# An antibody against a type 11 methyltransferase

An arginine, with its long arm and positively charged tip, sits in a surface loop of the target, a type 11 methyltransferase from unclassified Methanohalophilus.

Target: MNIQVKKEHYFNGYDNKKRWLSYWYQINEVLNLNPNNVLEIGKGNGTVSNYLKARNINVTTVDFDKSLNPDYVCDVKRLTSMFDEHSFDVVLCSEVLEHIPFEHFEHCLDQIKQVSSKNVVISLPDSRTKCLYFKLPLLQTKHIFFPHPIKKEHDFDGEHYWEINKRGFEVEKVERAIKKHFSIINCYNVVEMPYHRFYVLSRVT

Starting antibody Fv: VH: QVQLVESGGGLVKPGGSLRLSCAASGFDFSEDAFTWIRQAPGQGLEWVSYIRFQSGKAYYADSVKGRFTISRDNAKNSLFLQMNSLRVEDTAVYYCARLDPKTYDVVWGQGTTVTVSS VL: DIQMTQSPSSLSASVGDRVTITCRASQSYISSVNWYQQKPGKAPKLLIYADSMLQSGVPSRFSGSGSGTDFTLTISSLQPEDFATYYCQQLGSDGTYTFGQGTRLEIK

A model of the two together, with the target as the first chain:
Amino acid sequence: MNIQVKKEHYFNGYDNKKRWLSYWYQINEVLNLNPNNVLEIGKGNGTVSNYLKARNINVTTVDFDKSLNPDYVCDVKRLTSMFDEHSFDVVLCSEVLEHIPFEHFEHCLDQIKQVSSKNVVISLPDSRTKCLYFKLPLLQTKHIFFPHPIKKEHDFDGEHYWEINKRGFEVEKVERAIKKHFSIINCYNVVEMPYHRFYVLSRVT
Amino acid sequence: QVQLVESGGGLVKPGGSLRLSCAASGFDFSEDAFTWIRQAPGQGLEWVSYIRFQSGKAYYADSVKGRFTISRDNAKNSLFLQMNSLRVEDTAVYYCARLDPKTYDVVWGQGTTVTVSS
Amino acid sequence: DIQMTQSPSSLSASVGDRVTITCRASQSYISSVNWYQQKPGKAPKLLIYADSMLQSGVPSRFSGSGSGTDFTLTISSLQPEDFATYYCQQLGSDGTYTFGQGTRLEIK
């Protein structure tokens, strides 16, 4: 596994408005699950973990890049070598799994399932879903999601091996893998930034 | 300073038993994982056993499964390897090592020599 | 257990040469691979972790690559201090922790 994003990237201009939208959705989904102890896979610059810790939530961070000062240096492919089964009632894994070749995706989901006791929140890039939305005074925002009319193959861009809805990575294929390990409680694209697709998951009883 | 000191090595006949100890200092023993690694004279490194932090779940190389038992005593900051039914091919320097969760590295002790000979 | 087979078992090279050492897992399953350097009478030194991550203080002439069953350590321009034995190490999700048999690198 190669470092695909250098440390300097996370701390120099990384936190634009769109990135803060992603942080908000991550934090909101985690908080709505009433967590006791959270595993955050992919610490990044620590924005999400620091916010959750400031709210007195027990958060453990992992990243394979030790220069980001995670609590543990751990590859998502090997979570069970570090943590006991069912150790975390919420596992957050936002924008991580696209950095791993898709042939390992199902294995990573299994690893996440094993260390999870209840819920998992995953986000992934969706390169094709677009959104048209309207905001009128004193009215709820209305929106329509639709696929971009041109479907392209994904070329590795130095960071992402795959993205949802590029050729060969249709949403149905990705969700089939997810459903082998979890029940999907909710899934959606972010209205303001449909490139971000979230999955709120639970272990199957 | 992180320090691991192995003891309990010696000369033993085939079929005999020996118990290795590893005393740890300079870190919180209960939060780390530990491994035994051996190196026969003039040979490469061979993994023997691994014990995970917290639960103490243990794993063994096929060559020692059923004969060796790894254990830990967090109150004494000590790691142990009980070696039974020893064979000549178990002759090696045995290293206790700490798997550092922050650096992904193995911090080694100095080793203790086990010689299995008639 | 997964067996890790290194190739070659030994090699001789000159200062400045590009050296490639390979490591093959006996089973096609997901694993992380570390690379270690060991000099006589010394503890092994970690060079590469998680397949390709360069450990702090290790010169950039060392690099790692690979996936699946095949992994490679490369020294782009061999230096006199690189004389040593090199080991790959598999770190399995099942807690296995297996070394290759080693590659002795000798400087001509």

All structures and binding effects here are computed, and however believable, none has been measured. Antibody residues carry HC (heavy chain) or LC (light chain) and are numbered sequentially along each chain; residues without a prefix belong to the target.

## 1. HC T103V

What happens when threonine becomes valine in CDR-H3?

The predicted effect is positive, and this variant becomes the running best. The starting antibody has no reliable placement on the target; now the backbone of HC Val103 hydrogen-bonds to Lys66. Valine swaps a hydroxyl for a methyl, but a backbone bond does not explain why that helps.

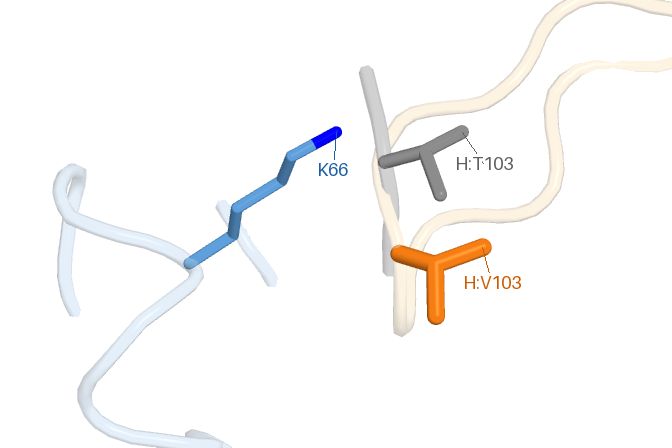
HC T103V beside Lys66, with the old side chain gray, the new one orange and target residues blue. Throughout, dashed lines are the polar contacts of just the one model drawn; the description keeps to bonds found in a majority of the models.

## 2. LC Y29T and S32T

How do two threonines fare in CDR-L1?

They are expected to help, and both are kept. LC Tyr29 has no lasting contact, while its replacement grazes His104. LC Ser32 only brushes Arg78, whereas LC Thr32 rests against Asp75. Its extra methyl may improve the fit, though either change could be responsible.

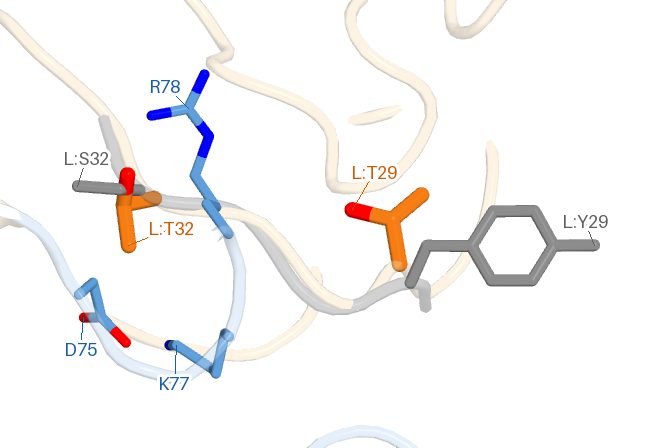
LC S32T and Y29T with Asp75, Lys77 and Arg78.

## 3. HC D32N and LC G92Y

What follows from removing a CDR-H1 charge and replacing a CDR-L3 glycine with tyrosine?

The predicted effect is positive, so both join the running best. HC position 32 makes no stable contact either way. LC position 92 goes from skimming Arg78 to hydrogen-bonding it through the backbone, perhaps because tyrosine restricts a flexible loop. LC Ser52 gains a hydrogen bond to Asn2, while LC Tyr97 loses one to Arg78.

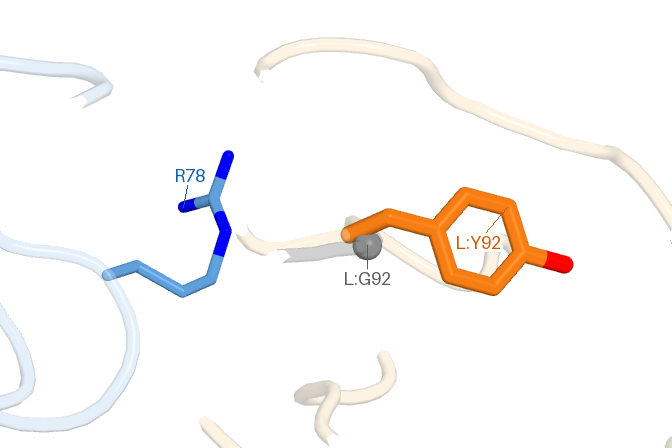
LC G92Y next to Arg78.

## 4. LC T32S

Does it matter if this CDR-L1 position returns to serine?

The predicted effect is neutral, and threonine stays. Close contact with Asp75 and Arg78 fades to a light touch, and HC Arg52 no longer leans on Asp84. The methyl seems dispensable in this setting.

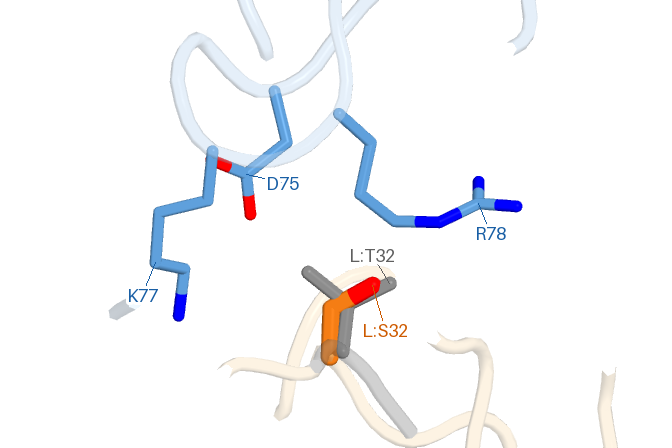
LC T32S with Asp75, Lys77 and Arg78.

## 5. LC Y49L and Y92W

What if a framework tyrosine becomes leucine and a CDR-L3 tyrosine becomes tryptophan?

This is expected to hurt badly, and the variant is dropped. Beforehand, LC Tyr49 lies against Lys66 and the LC Tyr92 backbone bonds to Arg78; afterwards, the antibody cannot be placed reliably. Losing a flat ring beside the lysine, adding bulk in CDR-L3, or both could be the cause.

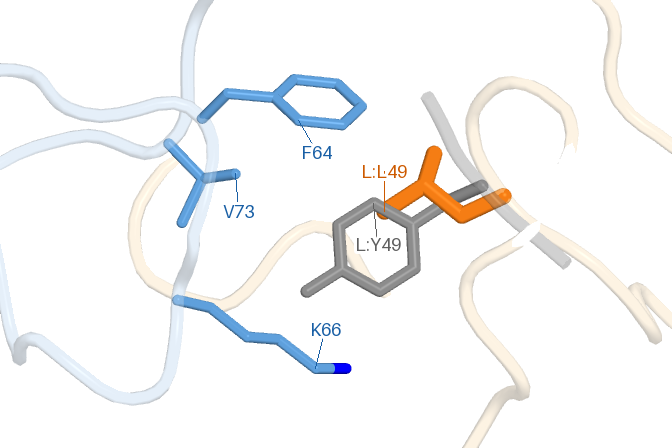
LC Y49L with Phe64, Lys66 and Val73.

## 6. HC Y104M and LC Y49M

How does methionine do in place of tyrosine in CDR-H3 and the LC framework?

The predicted effect is strongly negative, and neither change is kept. HC Met104 still sits against Val73, but LC Met49 leaves Lys66 and only grazes Phe64 and Val73. The HC Val103 bond to Lys66 disappears, as do CDR-L2 contacts with Met1 and Asn2. Flexible chains may support this region less well than rigid rings.

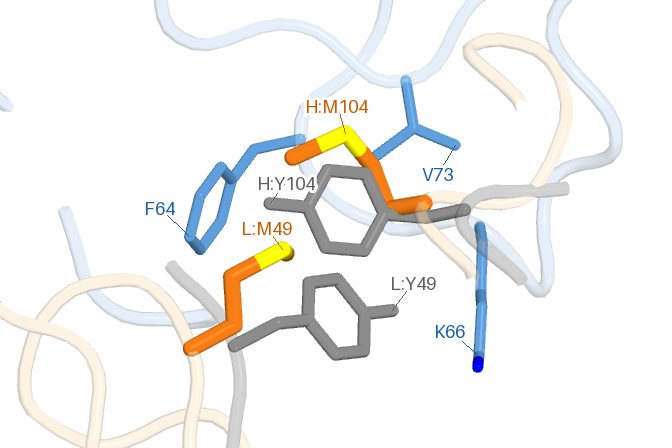
LC Y49M and HC Y104M with Phe64, Lys66 and Val73.

## 7. LC I30V and Y97Q

What comes of trimming a CDR-L1 isoleucine and putting glutamine in CDR-L3?

The pair is expected to help and enters the running best. LC Val30 nestles against Lys77, His104 and His107 just as isoleucine does. LC Gln97 gives up the tyrosine's faint contact with Arg78. These contacts do not account for the gain.

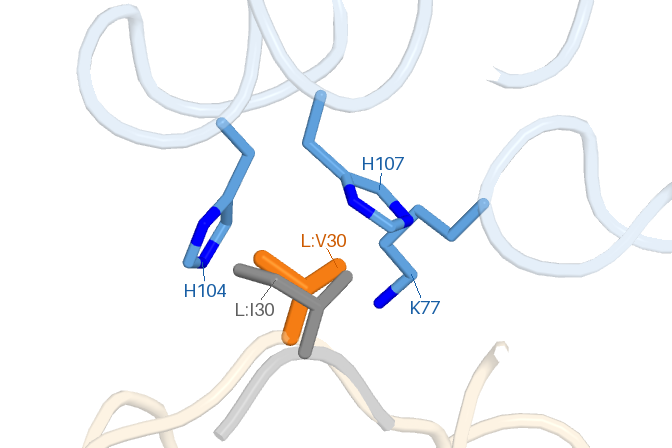
LC I30V with Lys77, His104 and His107.

## 8. HC Y104S and LC S93K

What do a serine in CDR-H3 and a lysine in CDR-L3 do together?

Their predicted effect is strongly negative, so both are discarded. LC Lys93 keeps the backbone bond to Thr80 and adds another with Ser81, contacts with His107 and Gln111, and a salt bridge to Asp110. HC Ser104 still meets Val73, but HC Val103 loses its bond to Lys66, and LC Asp51 comes near the like-charged Asp75. Removing the ring may cost more than the lysine adds.

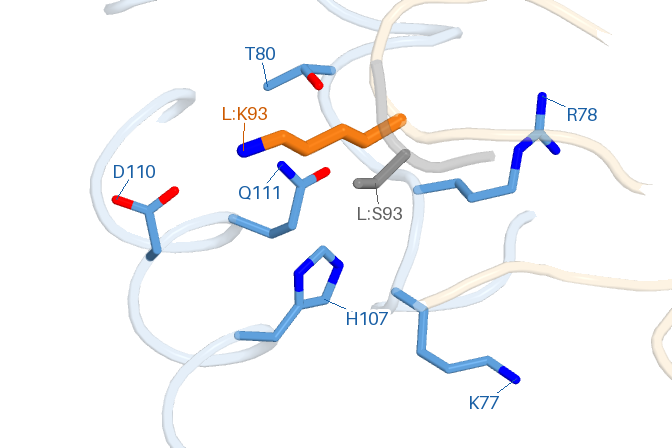
LC S93K with Lys77, Arg78, Thr80, His107, Asp110 and Gln111.

## 9. HC R52K and LC T32D

What about lysine in CDR-H2 alongside aspartate in CDR-L1?

No real difference is predicted, and the running best stands. HC Lys52 preserves arginine's salt bridge to Asp84 and bonds to the Thr80 and Phe83 backbones, but loses contact with Met82. LC Asp32 gains salt bridges to Lys77 and Arg78 while still adjoining Asp75, so attraction and repulsion may cancel.

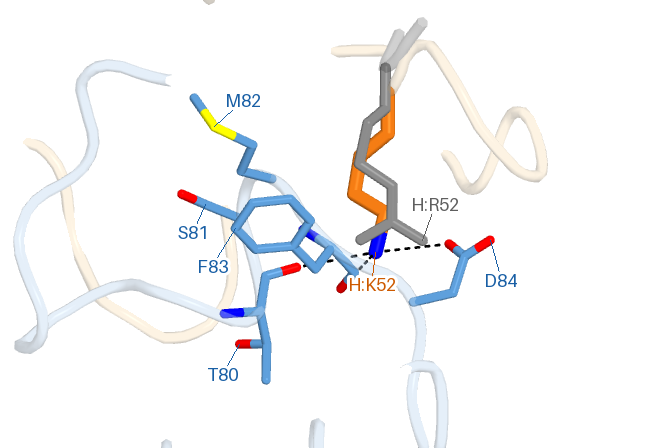
HC R52K with the stretch from Thr80 to Asp84.

## 10. HC K102M and Y104M

How do two methionines fare in CDR-H3?

They are expected to hurt severely and are left behind. HC Lys102 lies along Tyr72, whereas methionine only brushes Pro70, Asp71 and Val73. HC Met104 retains the Val73 contact, yet LC Tyr49 loses its hydrogen bond to the Lys66 backbone. Replacing HC Tyr104 again coincides with disruption around Lys66.

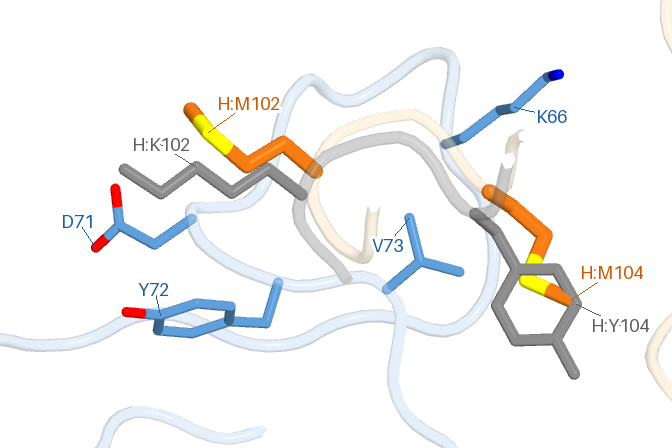
HC K102M and Y104M with Lys66, Asp71, Tyr72 and Val73.

## 11. HC R52M

What happens when this CDR-H2 position loses its charge?

The predicted effect is negligible, and arginine stays. Methionine gives up the Asp84 salt bridge and the bonds to the target backbone, settling against Ser81, Met82 and Phe83. Nonpolar contact apparently compensates.

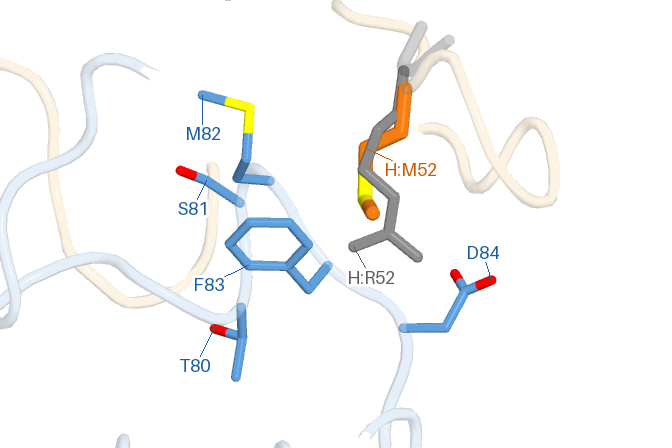
HC R52M with the stretch from Thr80 to Asp84.

## 12. LC D51E and M53L

What do two conservative changes in CDR-L2 bring?

The predicted effect is negative, so neither is adopted. LC Glu51 trades aspartate's salt bridge with Lys77 for contact with Met1, including a hydrogen bond to its backbone. LC Leu53 keeps Phe64 but exchanges Gln4 and Asp65 for Ile3. The longer acid may fit Lys77 poorly, though leucine could also contribute.

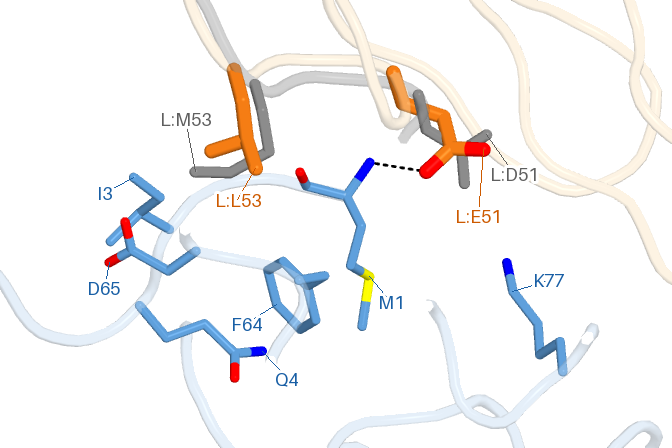
LC M53L and D51E with Met1, Ile3, Gln4, Phe64, Asp65 and Lys77.

## 13. HC V103T and LC L91H

What if threonine returns to CDR-H3 while histidine enters CDR-L3?

This is expected to hurt, and the running best is unchanged. HC Thr103 keeps the backbone bond to Lys66, although variant 1 suggests valine is preferable. LC His91 still touches Arg78, but the backbone bonds from LC positions 91 and 92 to that arginine vanish. A new one from LC Thr32 apparently falls short of compensating.

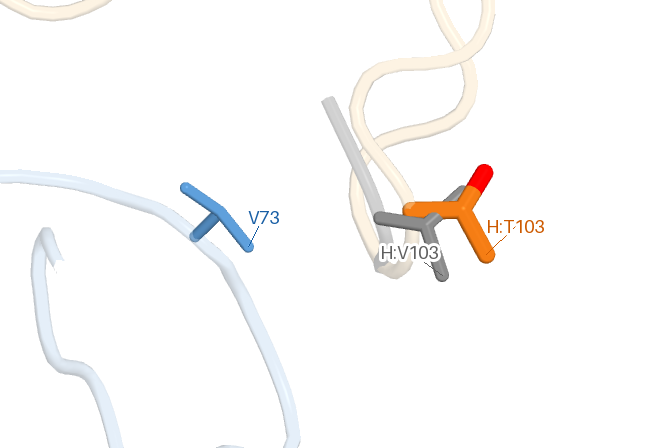
HC V103T beside Val73.

## 14. LC V30K and D51E

How do lysine in CDR-L1 and glutamate in CDR-L2 combine?

Their predicted effect is negative, and both are set aside. LC Lys30 retains His107 but loses Lys77 and His104, plausibly because a positive charge suits that neighborhood poorly. LC Glu51 again lacks the Lys77 salt bridge, this time lying near the like-charged Asp75.

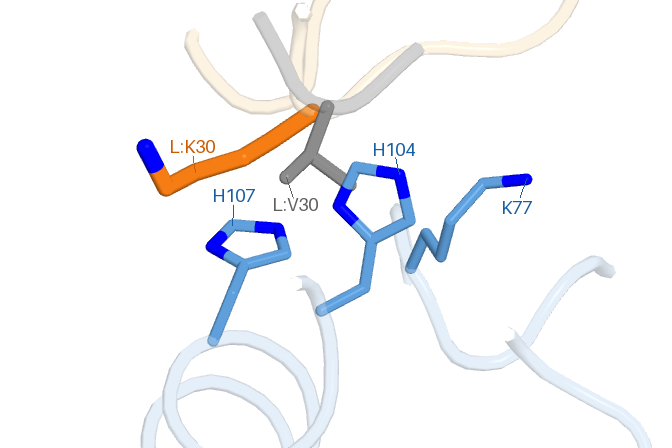
LC V30K with Lys77, His104 and His107.

## 15. LC S31H and Y49F

What results from histidine in CDR-L1 and phenylalanine in the framework?

The variant is expected to hurt and is not kept. LC His31 maintains serine's backbone bond to Lys77. LC Phe49 still lies against Lys66 but has no hydroxyl to bond with its backbone. That loss is a likely cause, though the histidine is not tested alone.

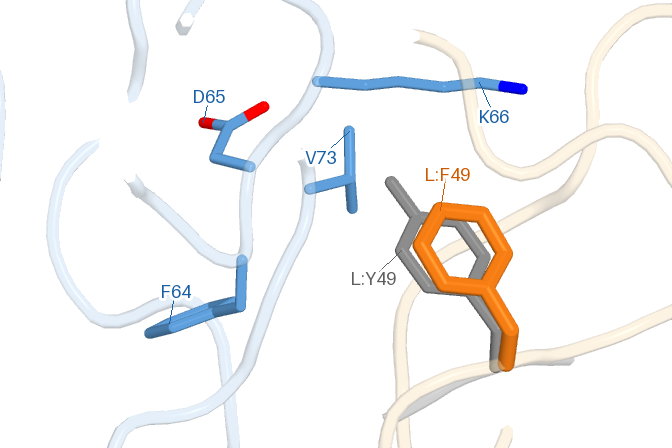
LC Y49F with Phe64, Asp65, Lys66 and Val73.

## 16. HC Y59D and Y104T

What happens when tyrosines in CDR-H2 and CDR-H3 become small polar residues?

The predicted effect is negative, so both tyrosines remain. HC Asp59 loses a slight contact with Thr80, and HC Thr104 leaves Val73, only grazing Lys66. HC Arg52 shifts from Phe83 and Asp84 toward Ser81, and HC Pro101 lets go of Met82, suggesting that the heavy chain sits differently.

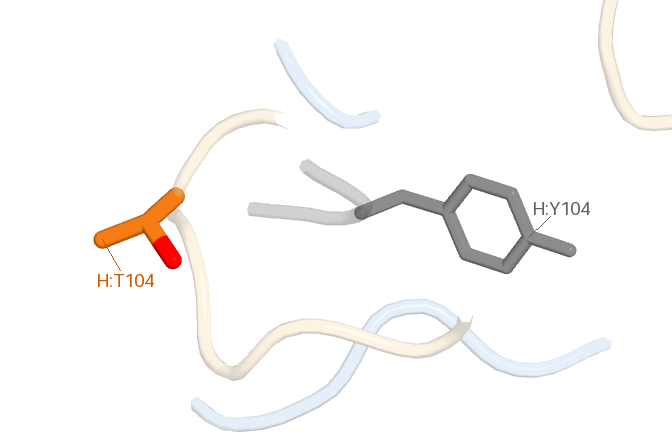
HC Y104T, with the old binder laid onto the new pose and no target residue close enough to draw.

## 17. HC Y104R and LC S56E

What do arginine in CDR-H3 and glutamate in CDR-L2 do?

They are expected to hurt greatly, and neither is carried forward. HC Arg104 abandons Val73 and just reaches Lys66, whose charge it shares. LC Glu56 loses serine's light touch on Lys66. A charged side chain probably substitutes poorly for a ring beside nonpolar Val73.

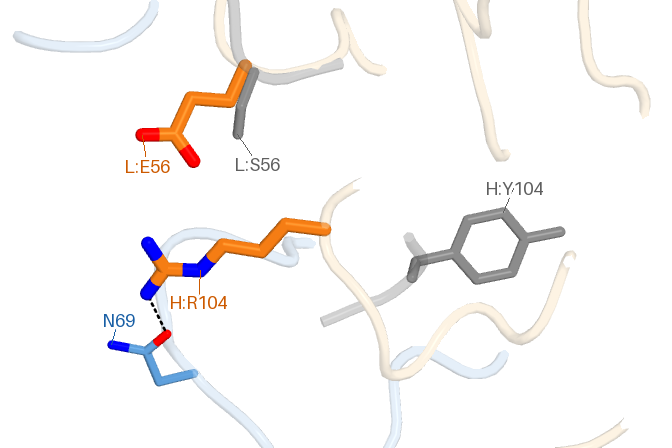
HC Y104R and LC S56E with Asn69, the old binder laid onto the new pose.

## What this target wants

The overall best is variant 7, carrying HC D32N and T103V with LC Y29T, I30V, S32T, G92Y and Y97Q. It is predicted to be far better than the start, with moderate confidence in the modelled interface.

Final design: VH: QVQLVESGGGLVKPGGSLRLSCAASGFDFSENAFTWIRQAPGQGLEWVSYIRFQSGKAYYADSVKGRFTISRDNAKNSLFLQMNSLRVEDTAVYYCARLDPKVYDVVWGQGTTVTVSS VL: DIQMTQSPSSLSASVGDRVTITCRASQSTVSTVNWYQQKPGKAPKLLIYADSMLQSGVPSRFSGSGSGTDFTLTISSLQPEDFATYYCQQLYSDGTQTFGQGTRLEIK

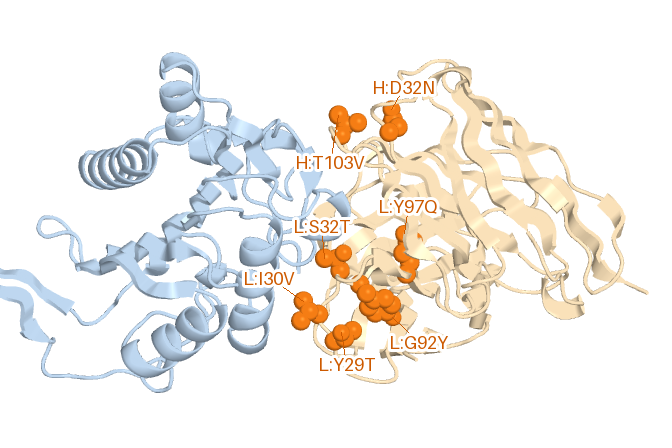
The whole final complex, with the target pale blue, the binder pale orange and side chains that differ from the start as orange spheres.

Around Lys66 and Val73, the predictions favor valine at HC 103 and tyrosine at both HC 104 and LC 49. Every variant replacing either tyrosine fares worse, although each includes a second change. Nearby, HC Pro101 and HC Lys102 lie against Tyr72.

Along Lys77, Arg78 and Thr80, the predictions favor preserving the backbone hydrogen bonds from LC Ser31, LC Leu91, LC Tyr92 and LC Ser93. Lys77 also appears to suit a short acid at LC 51 and a compact nonpolar residue at LC 30. There is more freedom at HC 52, where arginine, lysine or methionine can face the stretch from Thr80 to Asp84, and at LC 32, which tolerates threonine, serine or aspartate.

The predictions argue against removing the rings near Lys66, lengthening LC Asp51 or putting a positive charge at LC 30, and against assuming that an added salt bridge will offset disruption elsewhere.